How does a small helical protein grip a surface where aromatic rings lie close to acids, bases and exposed backbone? Nonpolar surface favors being covered, but a polar group that is covered gives up its water and needs a partner in return. The site on our target, a thioredoxin from Lactobacillaceae, poses both problems.

The target sequence: MKGGVHMAVLEVTDQNFADETGTGLTVTNFHATWCGSCQMMTPIISKLAEEMNGTVKFANMDMDQNPYVARYYGIKSLPTMLVRRDGKVVKIIVGVRSVSRLRAEIKQLE

The starting minibinder: MTRYERLVKKISKEDLKRFIKKAAKKDDPKIIAIARKFLNGEKATKQDYIFFMMAKMENDPKYLKELEKEN

Predicted complex (target, then binder):
Amino acid sequence: MKGGVHMAVLEVTDQNFADETGTGLTVTNFHATWCGSCQMMTPIISKLAEEMNGTVKFANMDMDQNPYVARYYGIKSLPTMLVRRDGKVVKIIVGVRSVSRLRAEIKQLE
Amino acid sequence: MTRYERLVKKISKEDLKRFIKKAAKKDDPKIIAIARKFLNGEKATKQDYIFFMMAKMENDPKYLKELEKEN
Repeated sequence: MKGGVHMAVLEVTDQNFADETGTGLTVTNFHATWCGSCQMMTPIISKLAEEMNGTVKFANMDMDQNPYVARYYGIKSLPTMLVRRDGKVVKIIVGVRSVSRLRAEIKQLE
Repeated sequence: MTRYERLVKKISKEDLKRFIKKAAKKDDPKIIAIARKFLNGEKATKQDYIFFMMAKMENDPKYLKELEKEN
């Protein structure tokens, strides 16, 4: 999806996931282009990334093109948001979430 | 893949042996097997390099950045 996005959320890969999301509170949205419900999360992740800039780092990860991190964490369904603090998993959120619901879940982990 | 392979090759045999001892206390046999491949010079897969670095970073979040500074 091009245009209409003022702040791009980083698309991470198997090669840079660990250091791009290894410190602080991070949310990694696992997706695939064929996953229709995953498309619903893209604008939600972008909105929260802007709202929480400086306190929470958001990233997107295509699990078909980058299967190894997803395999490492046992990600089996999409969309899935993996929440880590300083590299350690603190929550796994499976399925679509509204912006208000996802915001609330993340705020509780701050 | 070249990045993690390059970085893993910077790790001394002494540090690999220490990592294996630490991983054995956690009952993590897949990561131990990978570290032994590196120690013994055995052929490793793309998955091996990624999984090892993920495990290392979980225990030492600054490790990758510090390793890249070394020449």

Every structure and outcome here is computed rather than measured, with each mutation judged by how a model rates the predicted interface.

At the start, the binder's fourth helix lays Ile50, Phe51 and Met54 across a patch formed by the target's Phe17, Tyr68, Val69, Tyr72 and Tyr73. From the first helix, binder Arg3 and Tyr4 reach the target loop at Gln15. Each design is built on the best so far, the incumbent, and compared with it.

The interface after Met57Gln is plausibly more stable. Methionine at this fourth-helix position only rests against target Ala18. Glutamine keeps that contact, adds target Gly87, and hydrogen-bonds to the target's Ala18 backbone and Arg84. A polar tip probably suits these surroundings, even though binder Met54 loses target Tyr73 and binder Leu64 loses target Asp19. Gln57 is carried forward.

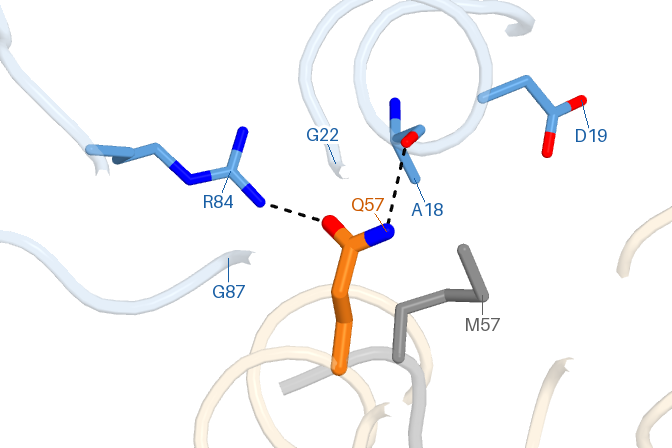
Met57Gln near target Ala18, Arg84 and Gly87, with the old side chain gray, the new one orange and target residues blue. Each close-up shows one of several predicted models, with close polar atoms joined by dashes; the discussion ignores those that don't recur across predictions.

Ile11Met appears inconsequential for predicted binding. Neither side chain makes a lasting contact with the target from this binder loop, which likely explains the indifference. Ile11 stays.

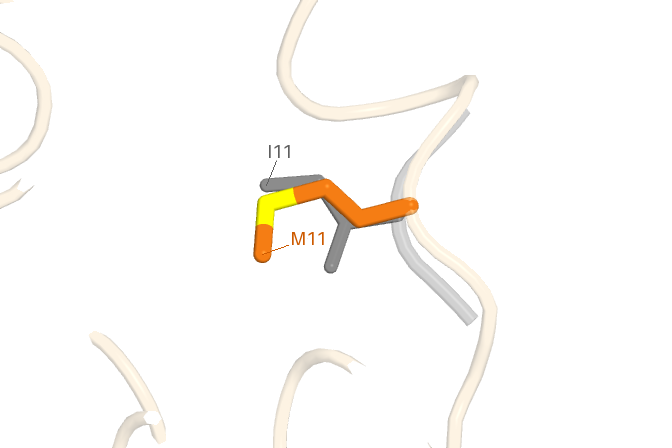
Ile11Met, with no target residue close enough to draw.

The model estimates that Arg3Met leaves binding about the same. Arginine forms a salt bridge with target Asp19, whereas methionine merely grazes target Gln15, and binder Pro61 picks up target Asp86. An exposed salt bridge may be worth little, since water solvates both charges well. The incumbent keeps Arg3.

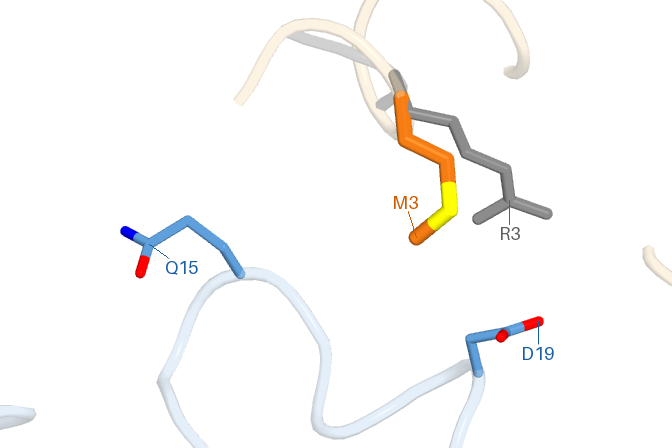
Arg3Met beside target Gln15 and Asp19.

Glu58Arg is flagged for a large drop in predicted affinity. The glutamate, on the fourth helix, hydrogen-bonds to target Tyr72. With arginine the model cannot place the binder reliably, so there are no new contacts to read. Losing that acceptor and bringing a positive charge near target Arg84 and Lys88 could both hurt. Glu58 stays.

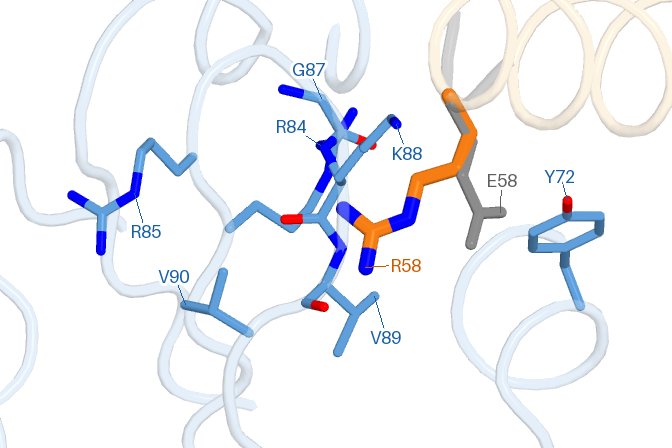
Glu58Arg laid onto the earlier design's pose, near target Tyr72, Arg84 and Lys88.

In the Met54Leu variant, the modelled bond with the target is stronger than in the incumbent. Methionine touches target Phe17, Ala18 and Tyr72, and leucine keeps these while adding Val69. A branched, less flexible hydrocarbon may fit this nonpolar patch more snugly. Leu54 joins the incumbent.

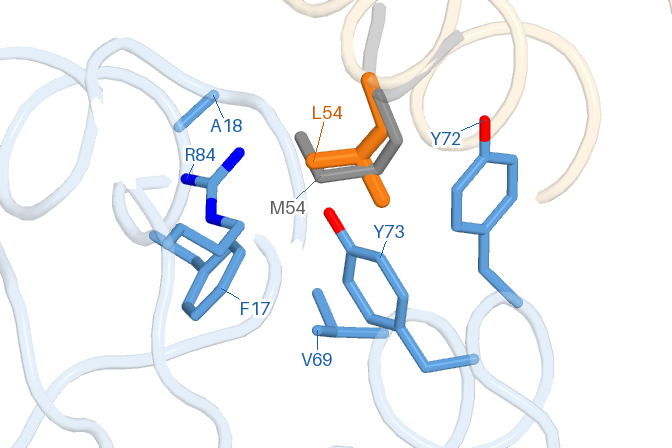
Met54Leu among target Phe17, Ala18, Val69 and Tyr72.

The interface after Glu58Ile is plausibly far less stable. Glutamate both lies against target Tyr72 and hydrogen-bonds to it, while isoleucine yields no trustworthy pose. Since a neutral replacement also fares badly, repulsion cannot be the whole story at this position. The carboxylate itself seems valuable, and it is retained.

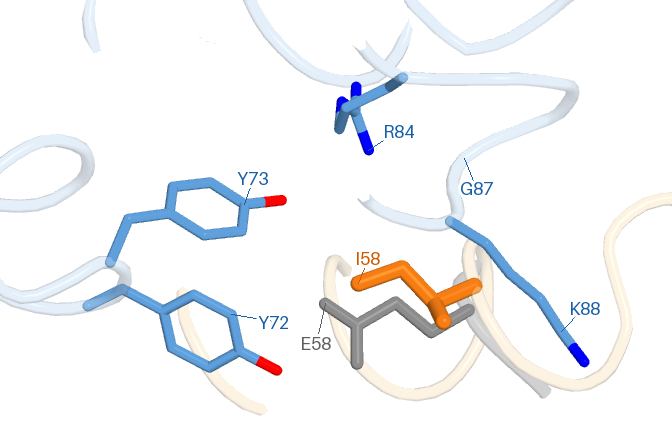
Glu58Ile superimposed on the earlier design's pose, near target Tyr72, Arg84 and Lys88.

Leu54Lys appears highly detrimental to predicted binding. Leucine nestles among target Phe17, Ala18, Val69 and Tyr72, but with lysine the model settles on no dependable arrangement. The likely cost is stripping water from a charged amine in nonpolar surroundings. The incumbent keeps leucine.

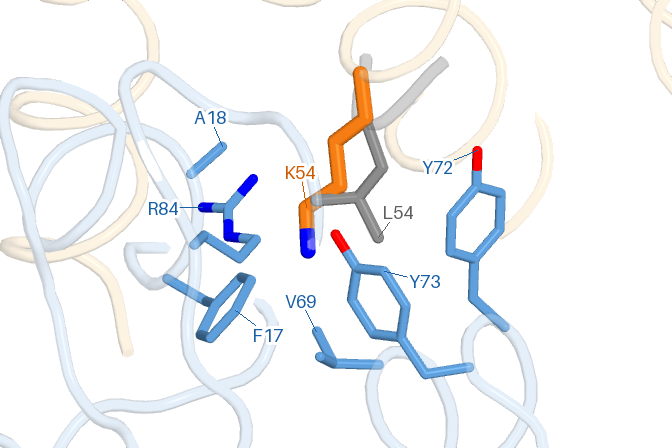
Leu54Lys laid onto the earlier design's pose, among target Phe17, Val69 and Tyr72.

The model estimates that Lys46Phe makes little difference to binding. Lysine, early in the fourth helix, leans on target Tyr68. Phenylalanine also reaches target Asp14 and Gln15, while binder Lys65 loses target Thr23. Touching more residues need not help, perhaps because these polar neighbors offer a ring little. Lys46 stays.

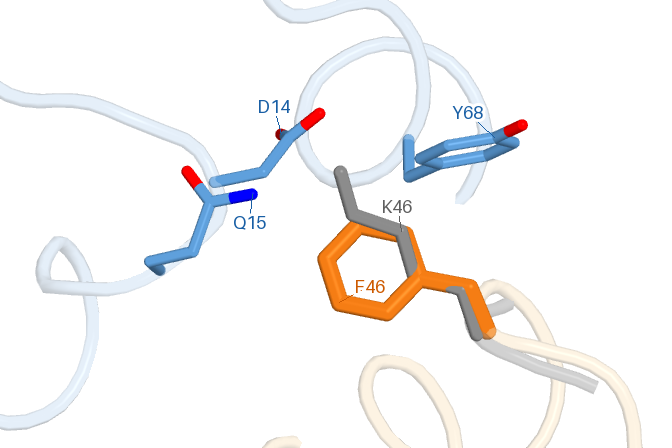
Lys46Phe beside target Asp14, Gln15 and Tyr68.

Tyr4Asn is flagged for a rise in predicted affinity. Tyrosine lies against target Gln15 and hydrogen-bonds to its backbone, whereas asparagine only brushes target Asp14 and Gln15. Binder Thr2 gains contact with Gln15, and binder Lys65 loses target Thr23. These contacts do not readily explain the gain, though a smaller residue may let the binder's N-terminus settle closer. Asn4 is carried forward.

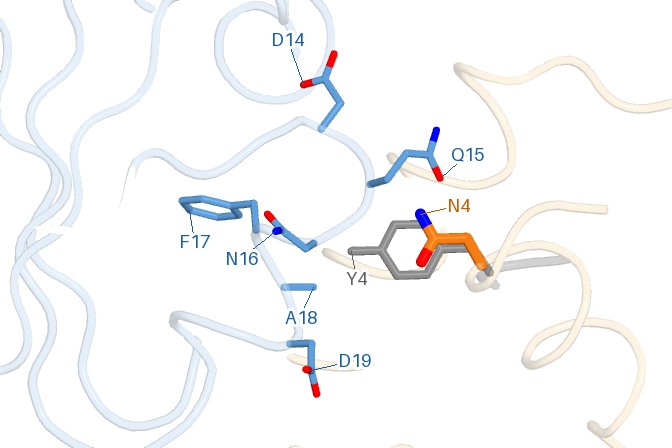
Tyr4Asn against the target loop at Asp14, Gln15 and Asn16.

With Ile50Thr and Leu54Ile together, the modelled bond is stronger than in the incumbent. Threonine keeps the old contacts with target Asp14 and Tyr68. Ile54 trades target Ala18 for Tyr73 while holding Phe17, Val69 and Tyr72. Elsewhere, binder Thr2 and Arg3 gain hydrogen bonds to target Gln15, although Arg3 stops packing against target Asp19, and binder Gln57 loses target Gly87 and its bond to the Ala18 backbone. The binder seems to reseat itself, but neither mutation can be credited alone. Both are kept.

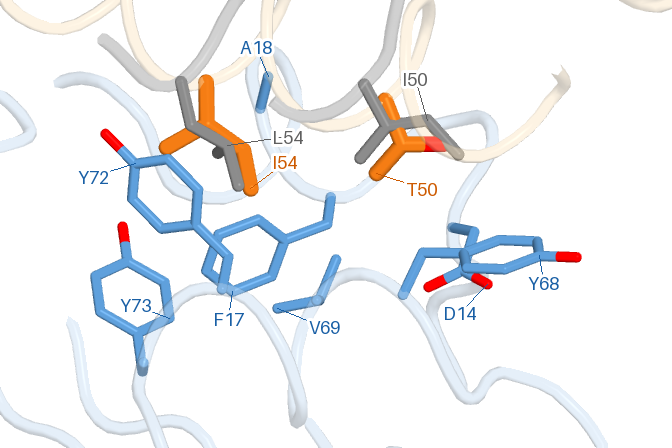
Ile50Thr and Leu54Ile facing target Asp14, Phe17, Tyr68, Val69, Tyr72 and Tyr73.

The interface after the pair Asn4Thr and Leu64His is plausibly much less stable. In the present incumbent, Asn4 hydrogen-bonds to the target's Asp14 backbone and engages Gln15 through both side chain and backbone. Threonine bonds only to the Gln15 backbone, and binder Thr2 and Arg3 lose their bonds to that residue. On the fifth helix, His64 exchanges leucine's contact with target Ala18 for a hydrogen bond to target Thr23. Binder Gln57 and Glu58 regain hydrogen bonds, evidently without making up the loss. The thinned network around Gln15 is a reasonable suspect, but the two mutations are not separated. Neither is kept.

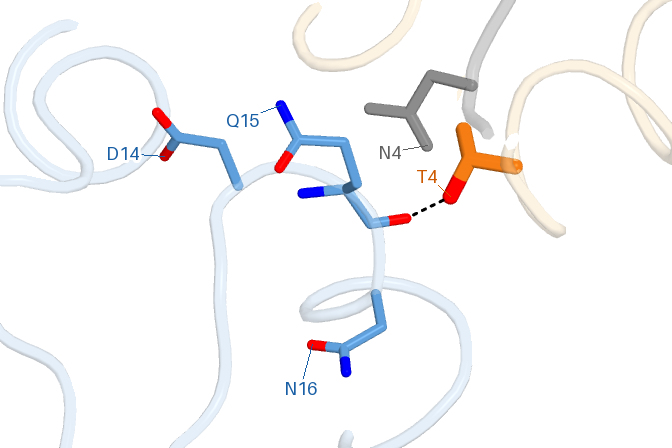
Asn4Thr beside target Asp14, Gln15 and Asn16.

Lys46Gln appears to have little consequence for predicted binding. Glutamine rests on target Tyr68 just as lysine does. With lysine, phenylalanine and glutamine all faring alike, this position seems to need no particular charge or shape. The incumbent is unchanged.

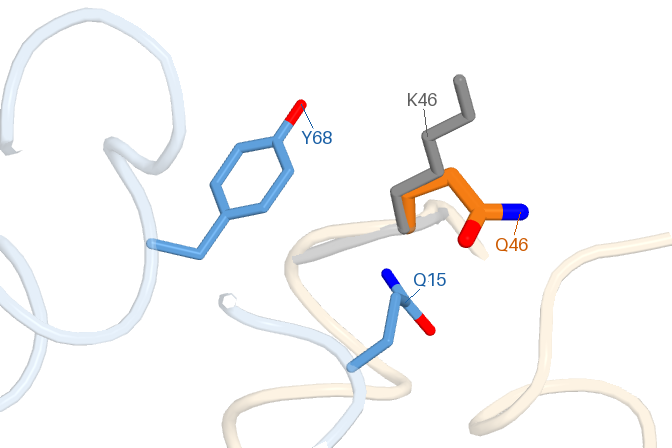
Lys46Gln near target Gln15 and Tyr68.

The model estimates that Leu64Lys diminishes binding. Like histidine, lysine gives up target Ala18 and hydrogen-bonds to target Thr23. At the other end of the binder, Arg3 shifts toward target Asn16, Asp19 and Glu20, forming a salt bridge with the last. Arg3 loses its hydrogen bonds to target Gln15, and Asn4 loses the one made by its backbone. A polar residue at 64 may thus pull the binder out of register, which could also have contributed in the histidine design. Leu64 stays.

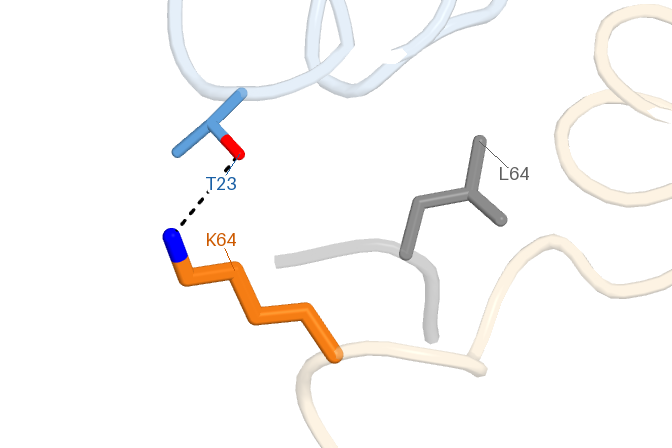
Leu64Lys near target Thr23, with the old binder laid onto the new pose.

Asn4Tyr is flagged for a steep fall in predicted affinity. The restored tyrosine touches target Gln15 and bonds to its backbone, but lacks asparagine's wider network, including the link to target Asp14. Binder Thr2 lets go of Gln15, and the Arg3 backbone loses its bond there. Binder Thr50 and Gln57 gain hydrogen bonds to the target backbone, apparently to little avail. This reversal isolates position 4 and supports the inference that a compact amide suits the loop better than a bulky ring. Asn4 stays.

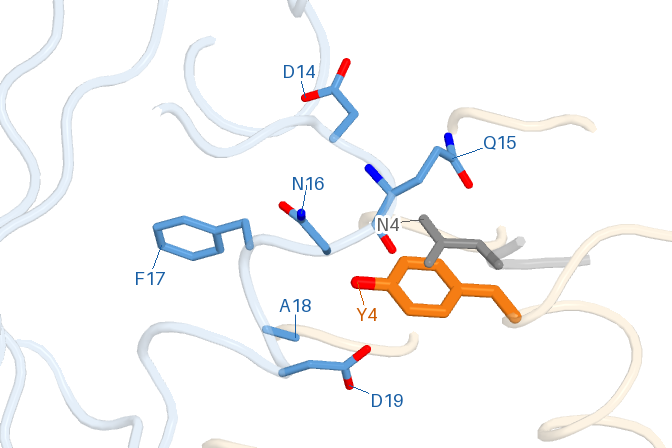
Asn4Tyr facing target Asp14, Gln15 and Asn16.

In the Phe51Met variant, the modelled bond is far weaker than in the incumbent. Phenylalanine spans target Tyr68, Arg71 and Tyr72, while methionine reaches only Tyr72. Binder Gln47 gains a hydrogen bond to the target's Tyr68 backbone, and binder Thr50 moves from target Asp14 to Val69. A broad, flat ring probably covers the tyrosines and arginine in a way a thin chain cannot. Phe51 is retained.

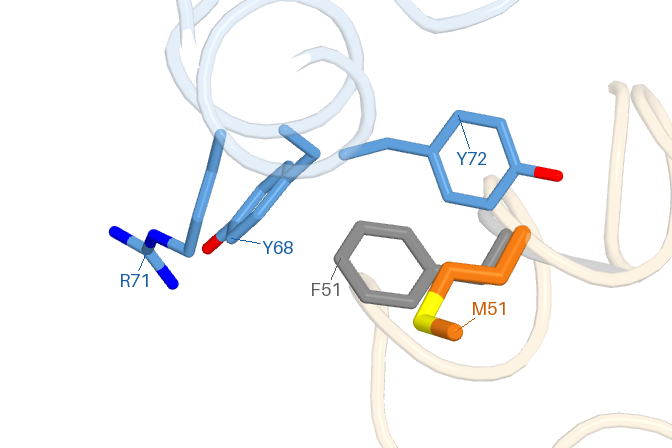
Phe51Met beside target Tyr68, Arg71 and Tyr72.

The interface after Gln57Glu is plausibly more stable. Glutamine by now touches target Ala18 and Gly22, and glutamate touches Ala18 and Asp19. Binder Thr50 adds target Val69, and binder Lys65 comes against target Asp19. An acid next to an aspartate is no obvious improvement, so the direct contacts leave this result unexplained, though better seating nearby may contribute. Glu57 is kept.

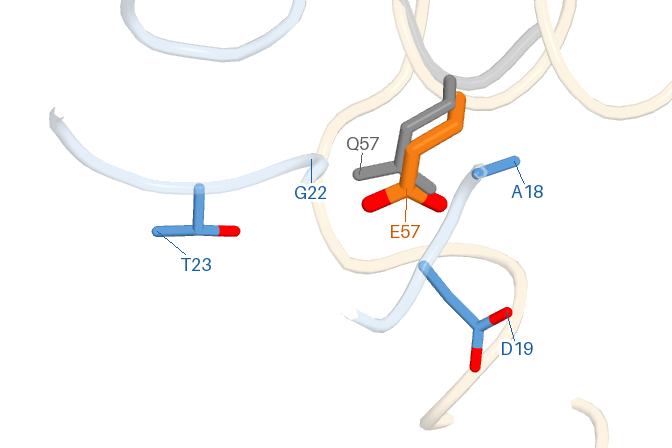
Gln57Glu near target Ala18, Asp19 and Gly22.

That design is the best overall, carrying Tyr4Asn, Ile50Thr, Met54Ile and Met57Glu relative to the start. Its interface is predicted with confidence, and its computed binding is far better than the starting design's.

The final sequence: MTRNERLVKKISKEDLKRFIKKAAKKDDPKIIAIARKFLNGEKATKQDYTFFMIAKEENDPKYLKELEKEN

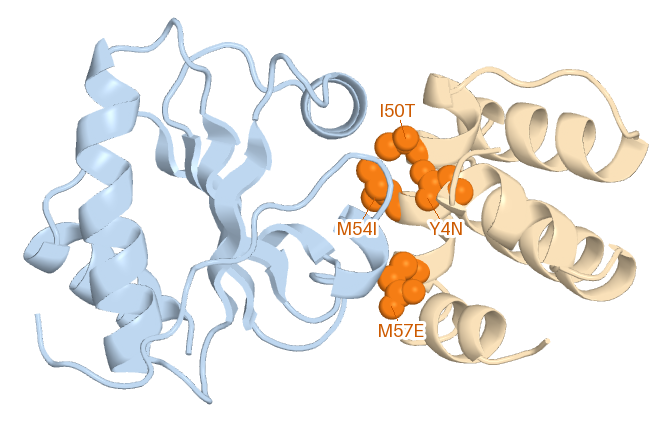
The final complex, with the target pale blue, the binder pale orange and side chains that differ from the start as orange spheres.

The predictions favor a nonpolar center on the binder's fourth helix. Position 51 wants an aromatic ring across target Tyr68, Arg71 and Tyr72, and position 54 a branched hydrocarbon against target Phe17, Val69 and Tyr72. Threonine at 50 fits alongside, though it was tested only together with Ile54.

Around that center, the predictions favor specific polar groups. Asparagine at 4 joins binder Thr2 and Arg3 in hydrogen-bonding to the target's Asp14 and Gln15 loop. Position 57 prefers glutamine to methionine, and glutamate later improves on glutamine. Position 58 wants glutamate, which bonds to target Tyr72 in earlier designs and forms a salt bridge with target Lys88 in the final one. Leucine is the favored residue at 64, while positions 3, 11 and 46 tolerate the substitutions tried.

The predictions advise against lysine at 54 or 64, methionine at 51, tyrosine at 4, and giving up the acid at 58 for arginine or isoleucine. They also caution against contacts gained elsewhere at the expense of the hydrogen bonds around target Gln15.